User: I have a nanobody designed against an Hpt domain protein from Duganella.

Target: MSHYRYQSIDPTVLMEAAGDHGTFITLSHTFLEHAPGLFSRLEQAFARRDYQAIAASSHALKGMAMLIGAATFSSELQRHESAARQGCALDAAQAELAPLLALVMREVTQSIVRAVPQN

Starting design: QVQLVESGGGLVQAGGSLRLSCAASGSIFIIDIMGWYRQAPGKQREVVATSHNRGRIYYADSVKGRFTISRDNDKNTVDLQMNNLKPEDTADYYCRAFVFDQNGIFSAYWGQGTQVTVSS

How does it sit?

Model: Mostly against the target's helices. With each chain numbered sequentially, the binder's CDR1 touches target T26, L27 and T30, while CDR2 lies along D20, G22, T23 and T26, its R54 forming a salt bridge with target E33. CDR3 reaches target L27, T30, H34, H59, A60 and L67, and its R96 hydrogen-bonds to the backbone of target A17. All structures and binding effects here are computed predictions, not experimental results.

User: What does V99I do? This CDR3 valine has no steady contact with the target.

Model: The design comes out ahead in the prediction and becomes the running best. I99 makes no steady contact either, but binder R96 gains a hydrogen bond to the backbone of target A18. The larger side chain may help indirectly, by settling the loop.

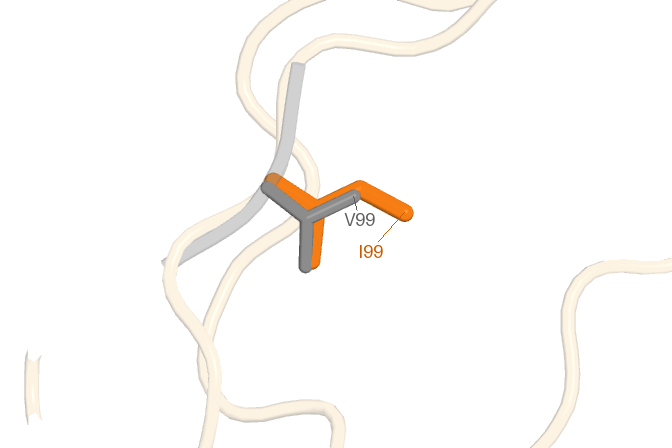
V99I, with the old side chain gray and the new one orange; target residues, blue in these close-ups, are too distant to appear. Throughout, dashed lines are the polar contacts of just the one model drawn; the discussion ignores those that don't recur across predictions.

User: What about D32Y/R56K/F98Y? D32 hydrogen-bonds to and packs against target T30, R56 touches G22, and F98 rests on T23 and L27.

Model: That falls far behind in the prediction, with no reliable placement on the target. The tyrosines may crowd the interface, but the mutations cannot be judged separately.

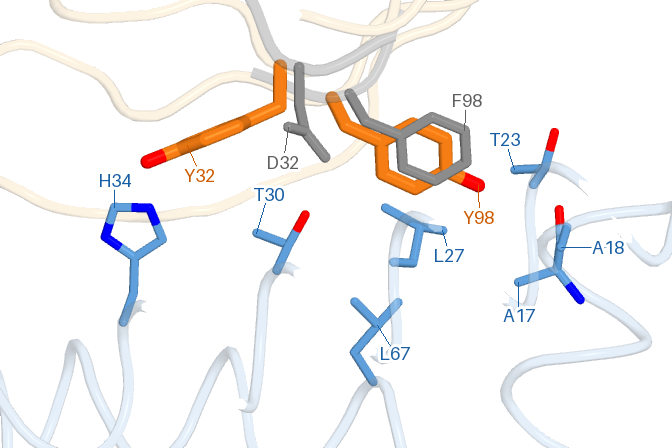
F98Y and D32Y near target T23, L27, T30 and H34.

User: And H52N? This CDR2 histidine both packs against target T26 and hydrogen-bonds to it.

Model: The prediction puts it far behind, and its docking becomes uncertain. Asparagine can also form hydrogen bonds, so the histidine ring's reach and packing surface probably matter.

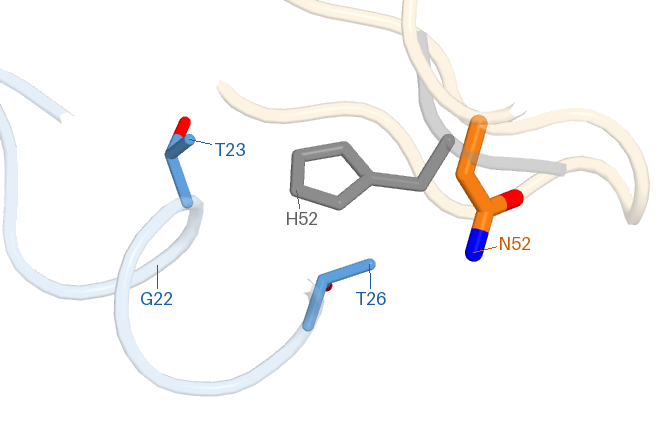
H52N laid onto the earlier pose, beside target G22, T23 and T26.

User: How does F98L fare, replacing the ring against target T23 and L27?

Model: Far behind the running best in the prediction, with no trustworthy pose. Leucine is hydrophobic too, but may be too small to fill this space.

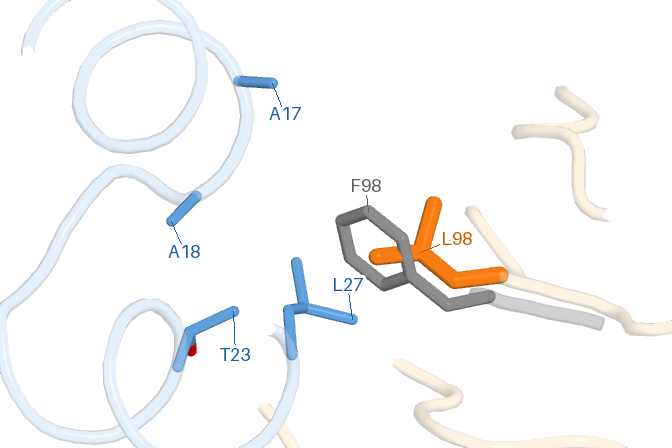
F98L with target A17, A18, T23 and L27.

User: What about F106I? This CDR3 phenylalanine spans target L27, T30, M64 and L67.

Model: It comes out far behind in the prediction. I106 keeps L27 and L67 but loses T30 and M64, and binder R96 loses its bond to target A18. A broad ring seems needed to cover this largely nonpolar patch.

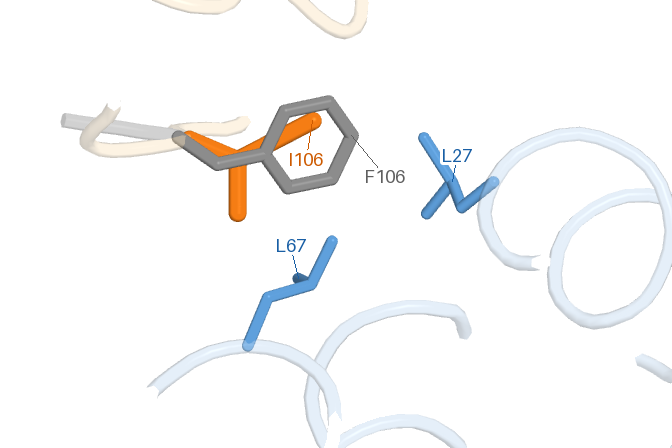
F106I near target L27 and L67, with the old binder laid onto the new pose.

User: And its neighbor, I105L? The isoleucine lies against target H59 and A60.

Model: The predicted result is far behind. L105 has no lasting contact with the target. The two residues are the same size, so shape is the likely cause: isoleucine branches next to the backbone, leucine farther out.

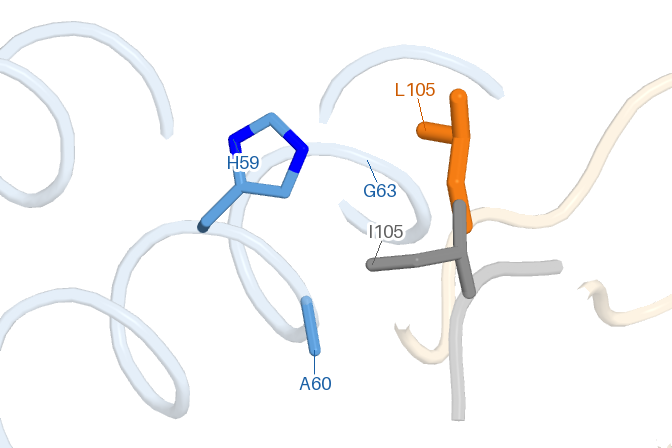
I105L beside target H59, A60 and G63.

User: What does F98M do at that contact with target T23 and L27?

Model: It lands far behind in the prediction, with no dependable binding mode. A flexible methionine presumably cannot supply the broad, rigid surface of a ring.

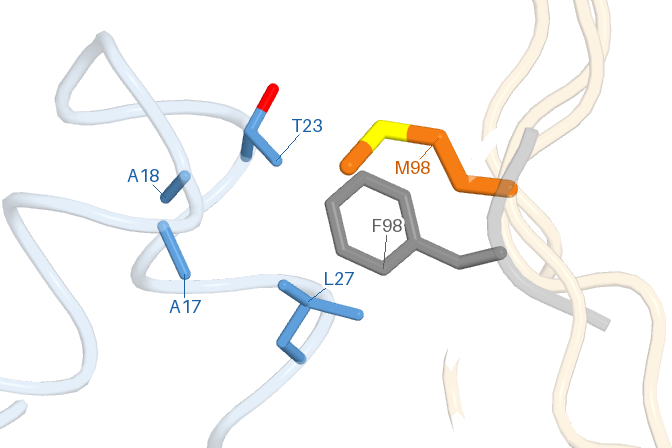
F98M with target A17, A18, T23 and L27.

User: How about F98L/F100I/F106L? F98 touches target T23 and L27, F100 covers T30, H34 and M64, and F106 spans L27, T30, M64 and L67.

Model: Far behind in the prediction, and the complex is uncertain. F98L alone already has that effect, so this says little about the other mutations.

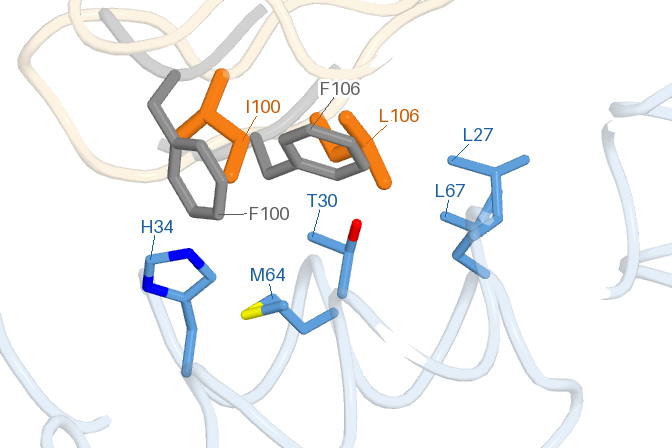
F106L and F100I among target L27, T30, H34, M64 and L67.

User: And I33V/R54Q/F98I? I33 packs against target T23, T26 and L27, R54 pairs with E33, and F98 meets T23 and L27.

Model: This design trails far behind in the prediction and finds no convincing pose. It shrinks hydrophobic side chains and removes the charge behind a salt bridge, and any of these changes could contribute.

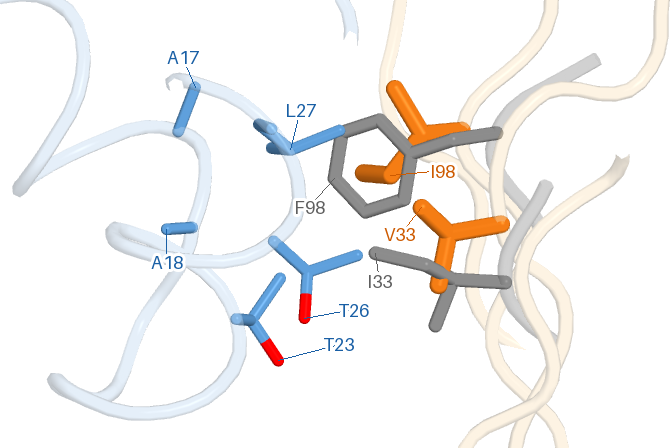
F98I and I33V near target T23, T26 and L27.

User: What happens with F100L, where the ring covers target T30, H34 and M64?

Model: The prediction leaves it far behind. L100 retains only H34, and binder framework residue V47 loses its contact with target D20. Leucine appears too small to bridge the same surface.

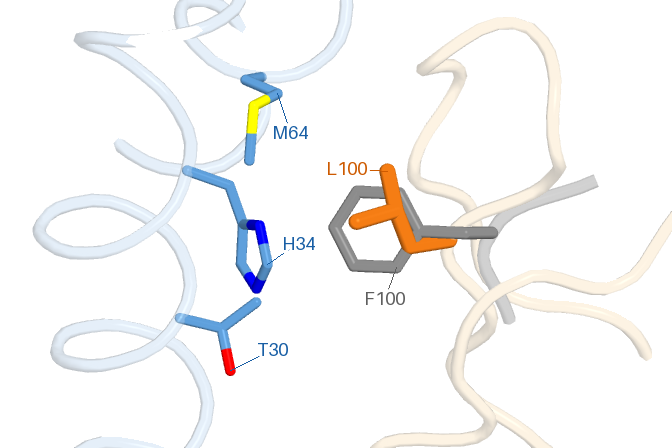
F100L with target T30, H34 and M64.

User: And F100H, against those same target residues?

Model: It also comes out far behind in the prediction, this time without a credible pose. Histidine keeps a ring, but a smaller, more polar one, suggesting that this site needs both bulk and hydrophobicity.

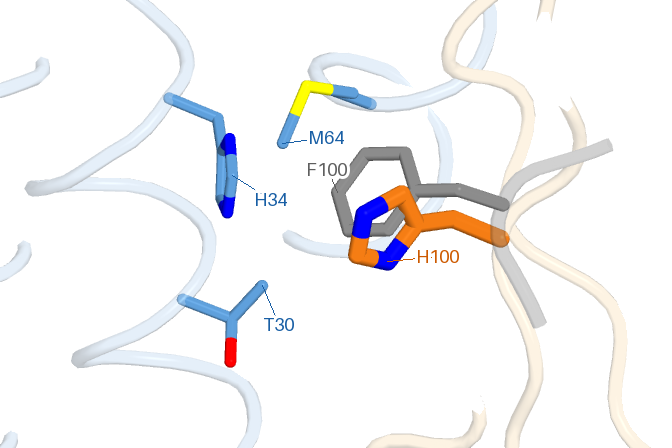
F100H with target T30, H34 and M64.

User: What about D32V/F98M/F100I? D32 bonds to target T30, F98 touches T23 and L27, and F100 covers T30, H34 and M64.

Model: It comes out behind in the prediction, and the pose shifts. V32 touches T30 without the hydrogen bond, M98 keeps only L27, and I100 only H34. Binder I30 and R54 pick up target H34 and H29, respectively, but binder Y37, V47 and R96 lose their links to target A18, D20 and A17. The smaller CDR3 side chains may let the binder slide, though no mutation is isolated here.

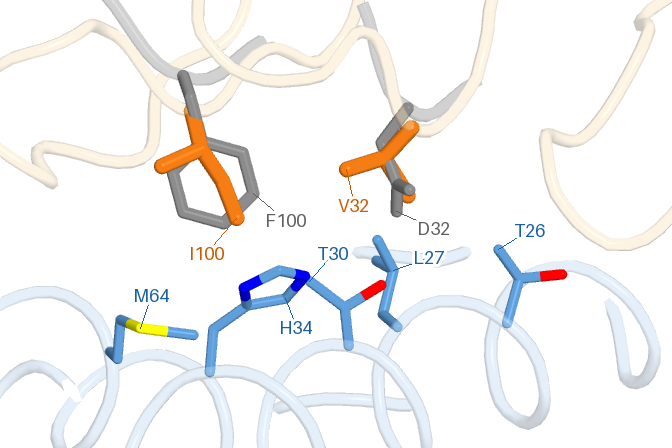
D32V and F100I near target T26, L27, T30, H34 and M64.

User: How does G104D do? This CDR3 glycine only grazes target A60.

Model: It moves ahead in the prediction and joins V99I in the running best. D104 forms a salt bridge with target R41. The gain probably comes from placing a negative charge within reach of that arginine, where glycine has no side chain to offer.

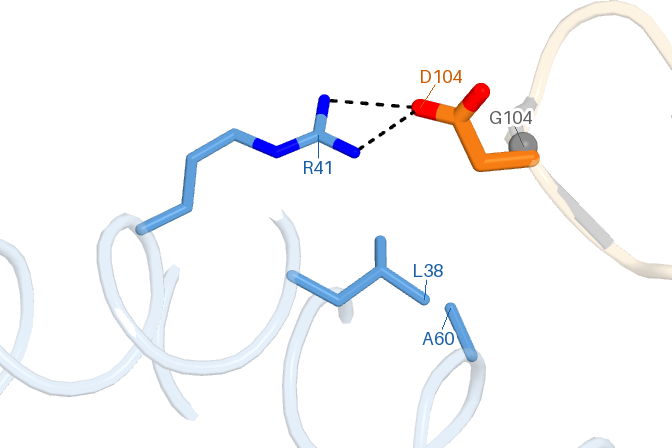
G104D with target L38, R41 and A60.

User: And Y58D in CDR2? Y58 touches target D20 in the starting design, but has no steady contact in the running best.

Model: The prediction puts it ahead, so Y58D is carried forward. D58 sits near target D20, a like charge, and binder R56 loses its packing and backbone hydrogen bond at target G22. These contacts do not explain the gain.

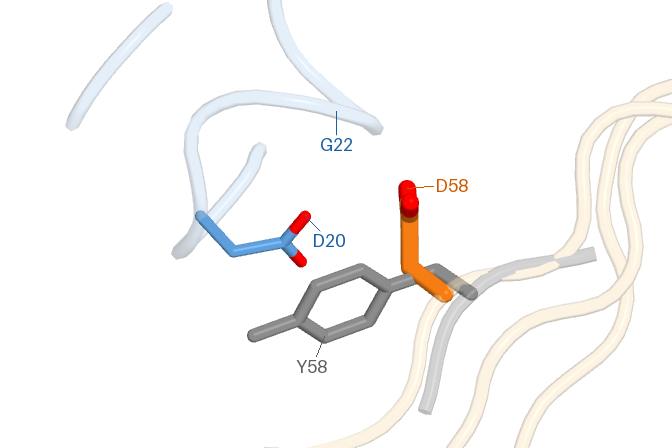
Y58D beside target D20 and G22.

User: What about I33T/F98M/F106L? I33 touches target T23, T26 and L27, F98 meets T23 and L27, and F106 spans L27, T30, M64 and L67.

Model: It drops far behind in the prediction. T33 keeps only T26, M98 only L27, and L106 just brushes L27 and L67. Binder H52 gains target T23, while binder R96 forms a salt bridge with target D20, which is no longer close to binder D58. Those changes apparently cannot offset the thinner hydrophobic packing.

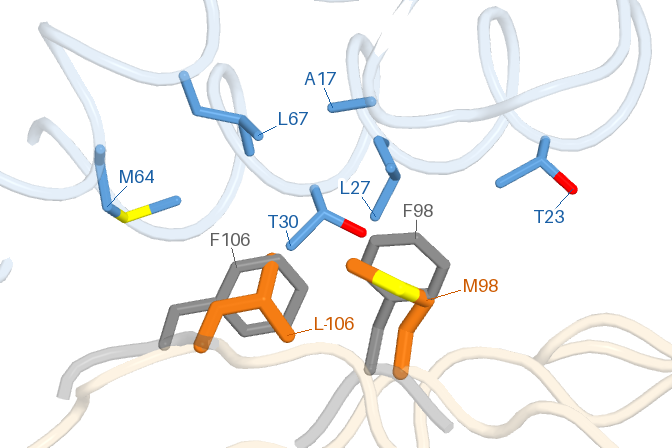
F106L and F98M around target T23, L27, T30, M64 and L67.

User: And I105V? In the running best, I105 rests on target A60.

Model: It comes out about level in the prediction, so I105 stays. V105 only skims target H59 and A60, and binder F106 loses target M64. Valine shares isoleucine's branching next to the backbone, which may be why it is tolerated where leucine is not.

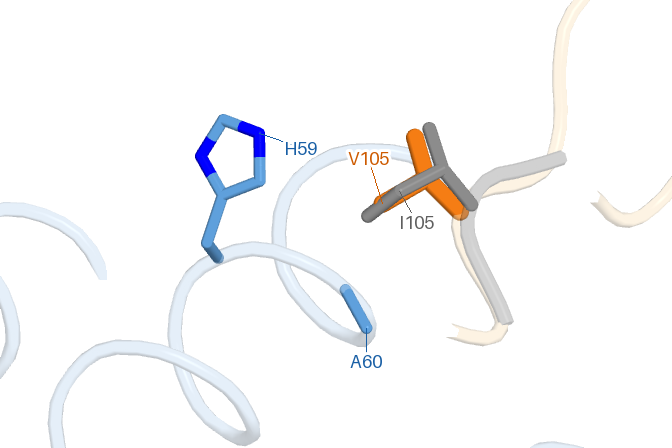
I105V beside target H59 and A60.

User: What does D32I/F98W/A108D do? D32 bonds to and packs against target T30, F98 touches T23 and L27, and A108 in CDR3 has no steady contact.

Model: It comes out ahead in the prediction and becomes the running best. I32 packs against T30 without the hydrogen bond. W98 gives up T23 but keeps L27 and reaches A17 and L67, while D108 makes no steady contact. The larger ring plausibly fills the hydrophobic space better, but the credit cannot be divided among the mutations.

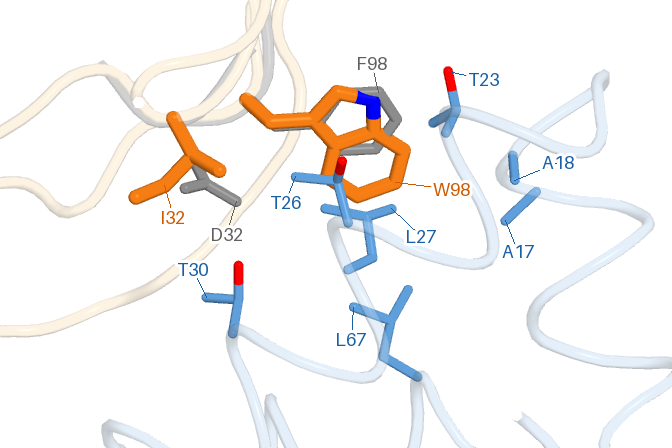
F98W and D32I near target A17, T23, L27, T30 and L67.

User: Which design is best overall?

Model: That one, carrying D32I/Y58D/F98W/V99I/G104D/A108D. It comes out far ahead of the start in the prediction, with a confidently modelled interface.

Final design: QVQLVESGGGLVQAGGSLRLSCAASGSIFIIIIMGWYRQAPGKQREVVATSHNRGRIDYADSVKGRFTISRDNDKNTVDLQMNNLKPEDTADYYCRAWIFDQNDIFSDYWGQGTQVTVSS

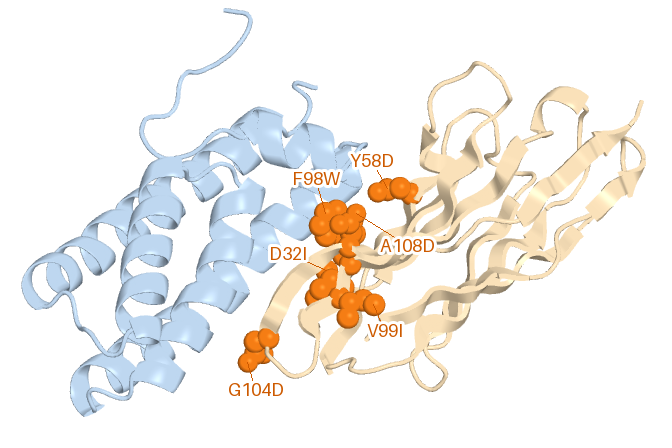
The final complex, with the target pale blue, the binder pale orange and the side chains that differ from the start as orange spheres.

User: So what does this target want from a binder?

Model: The predictions favor large, hydrophobic aromatic rings in CDR3: phenylalanine at 100 and 106, and phenylalanine or tryptophan at 98. In the best design these cover target A17, L27, T30, H34, M64 and L67. They also favor histidine at binder 52 against target T26, isoleucine or valine at 105 near target A60, and aspartate at 104 facing target R41.

The best design also has binder I32 and I33 packed against the target stretch from T23 to T30, R54 paired with target E33, and R96 bonded to the backbone of target A17 and A18, although none of these is tested alone. Binder I99 and D58 are favored for less clear reasons.

The predictions argue against smaller aliphatic side chains at binder 98, 100 or 106, and against histidine at 100, asparagine at 52 and leucine at 105.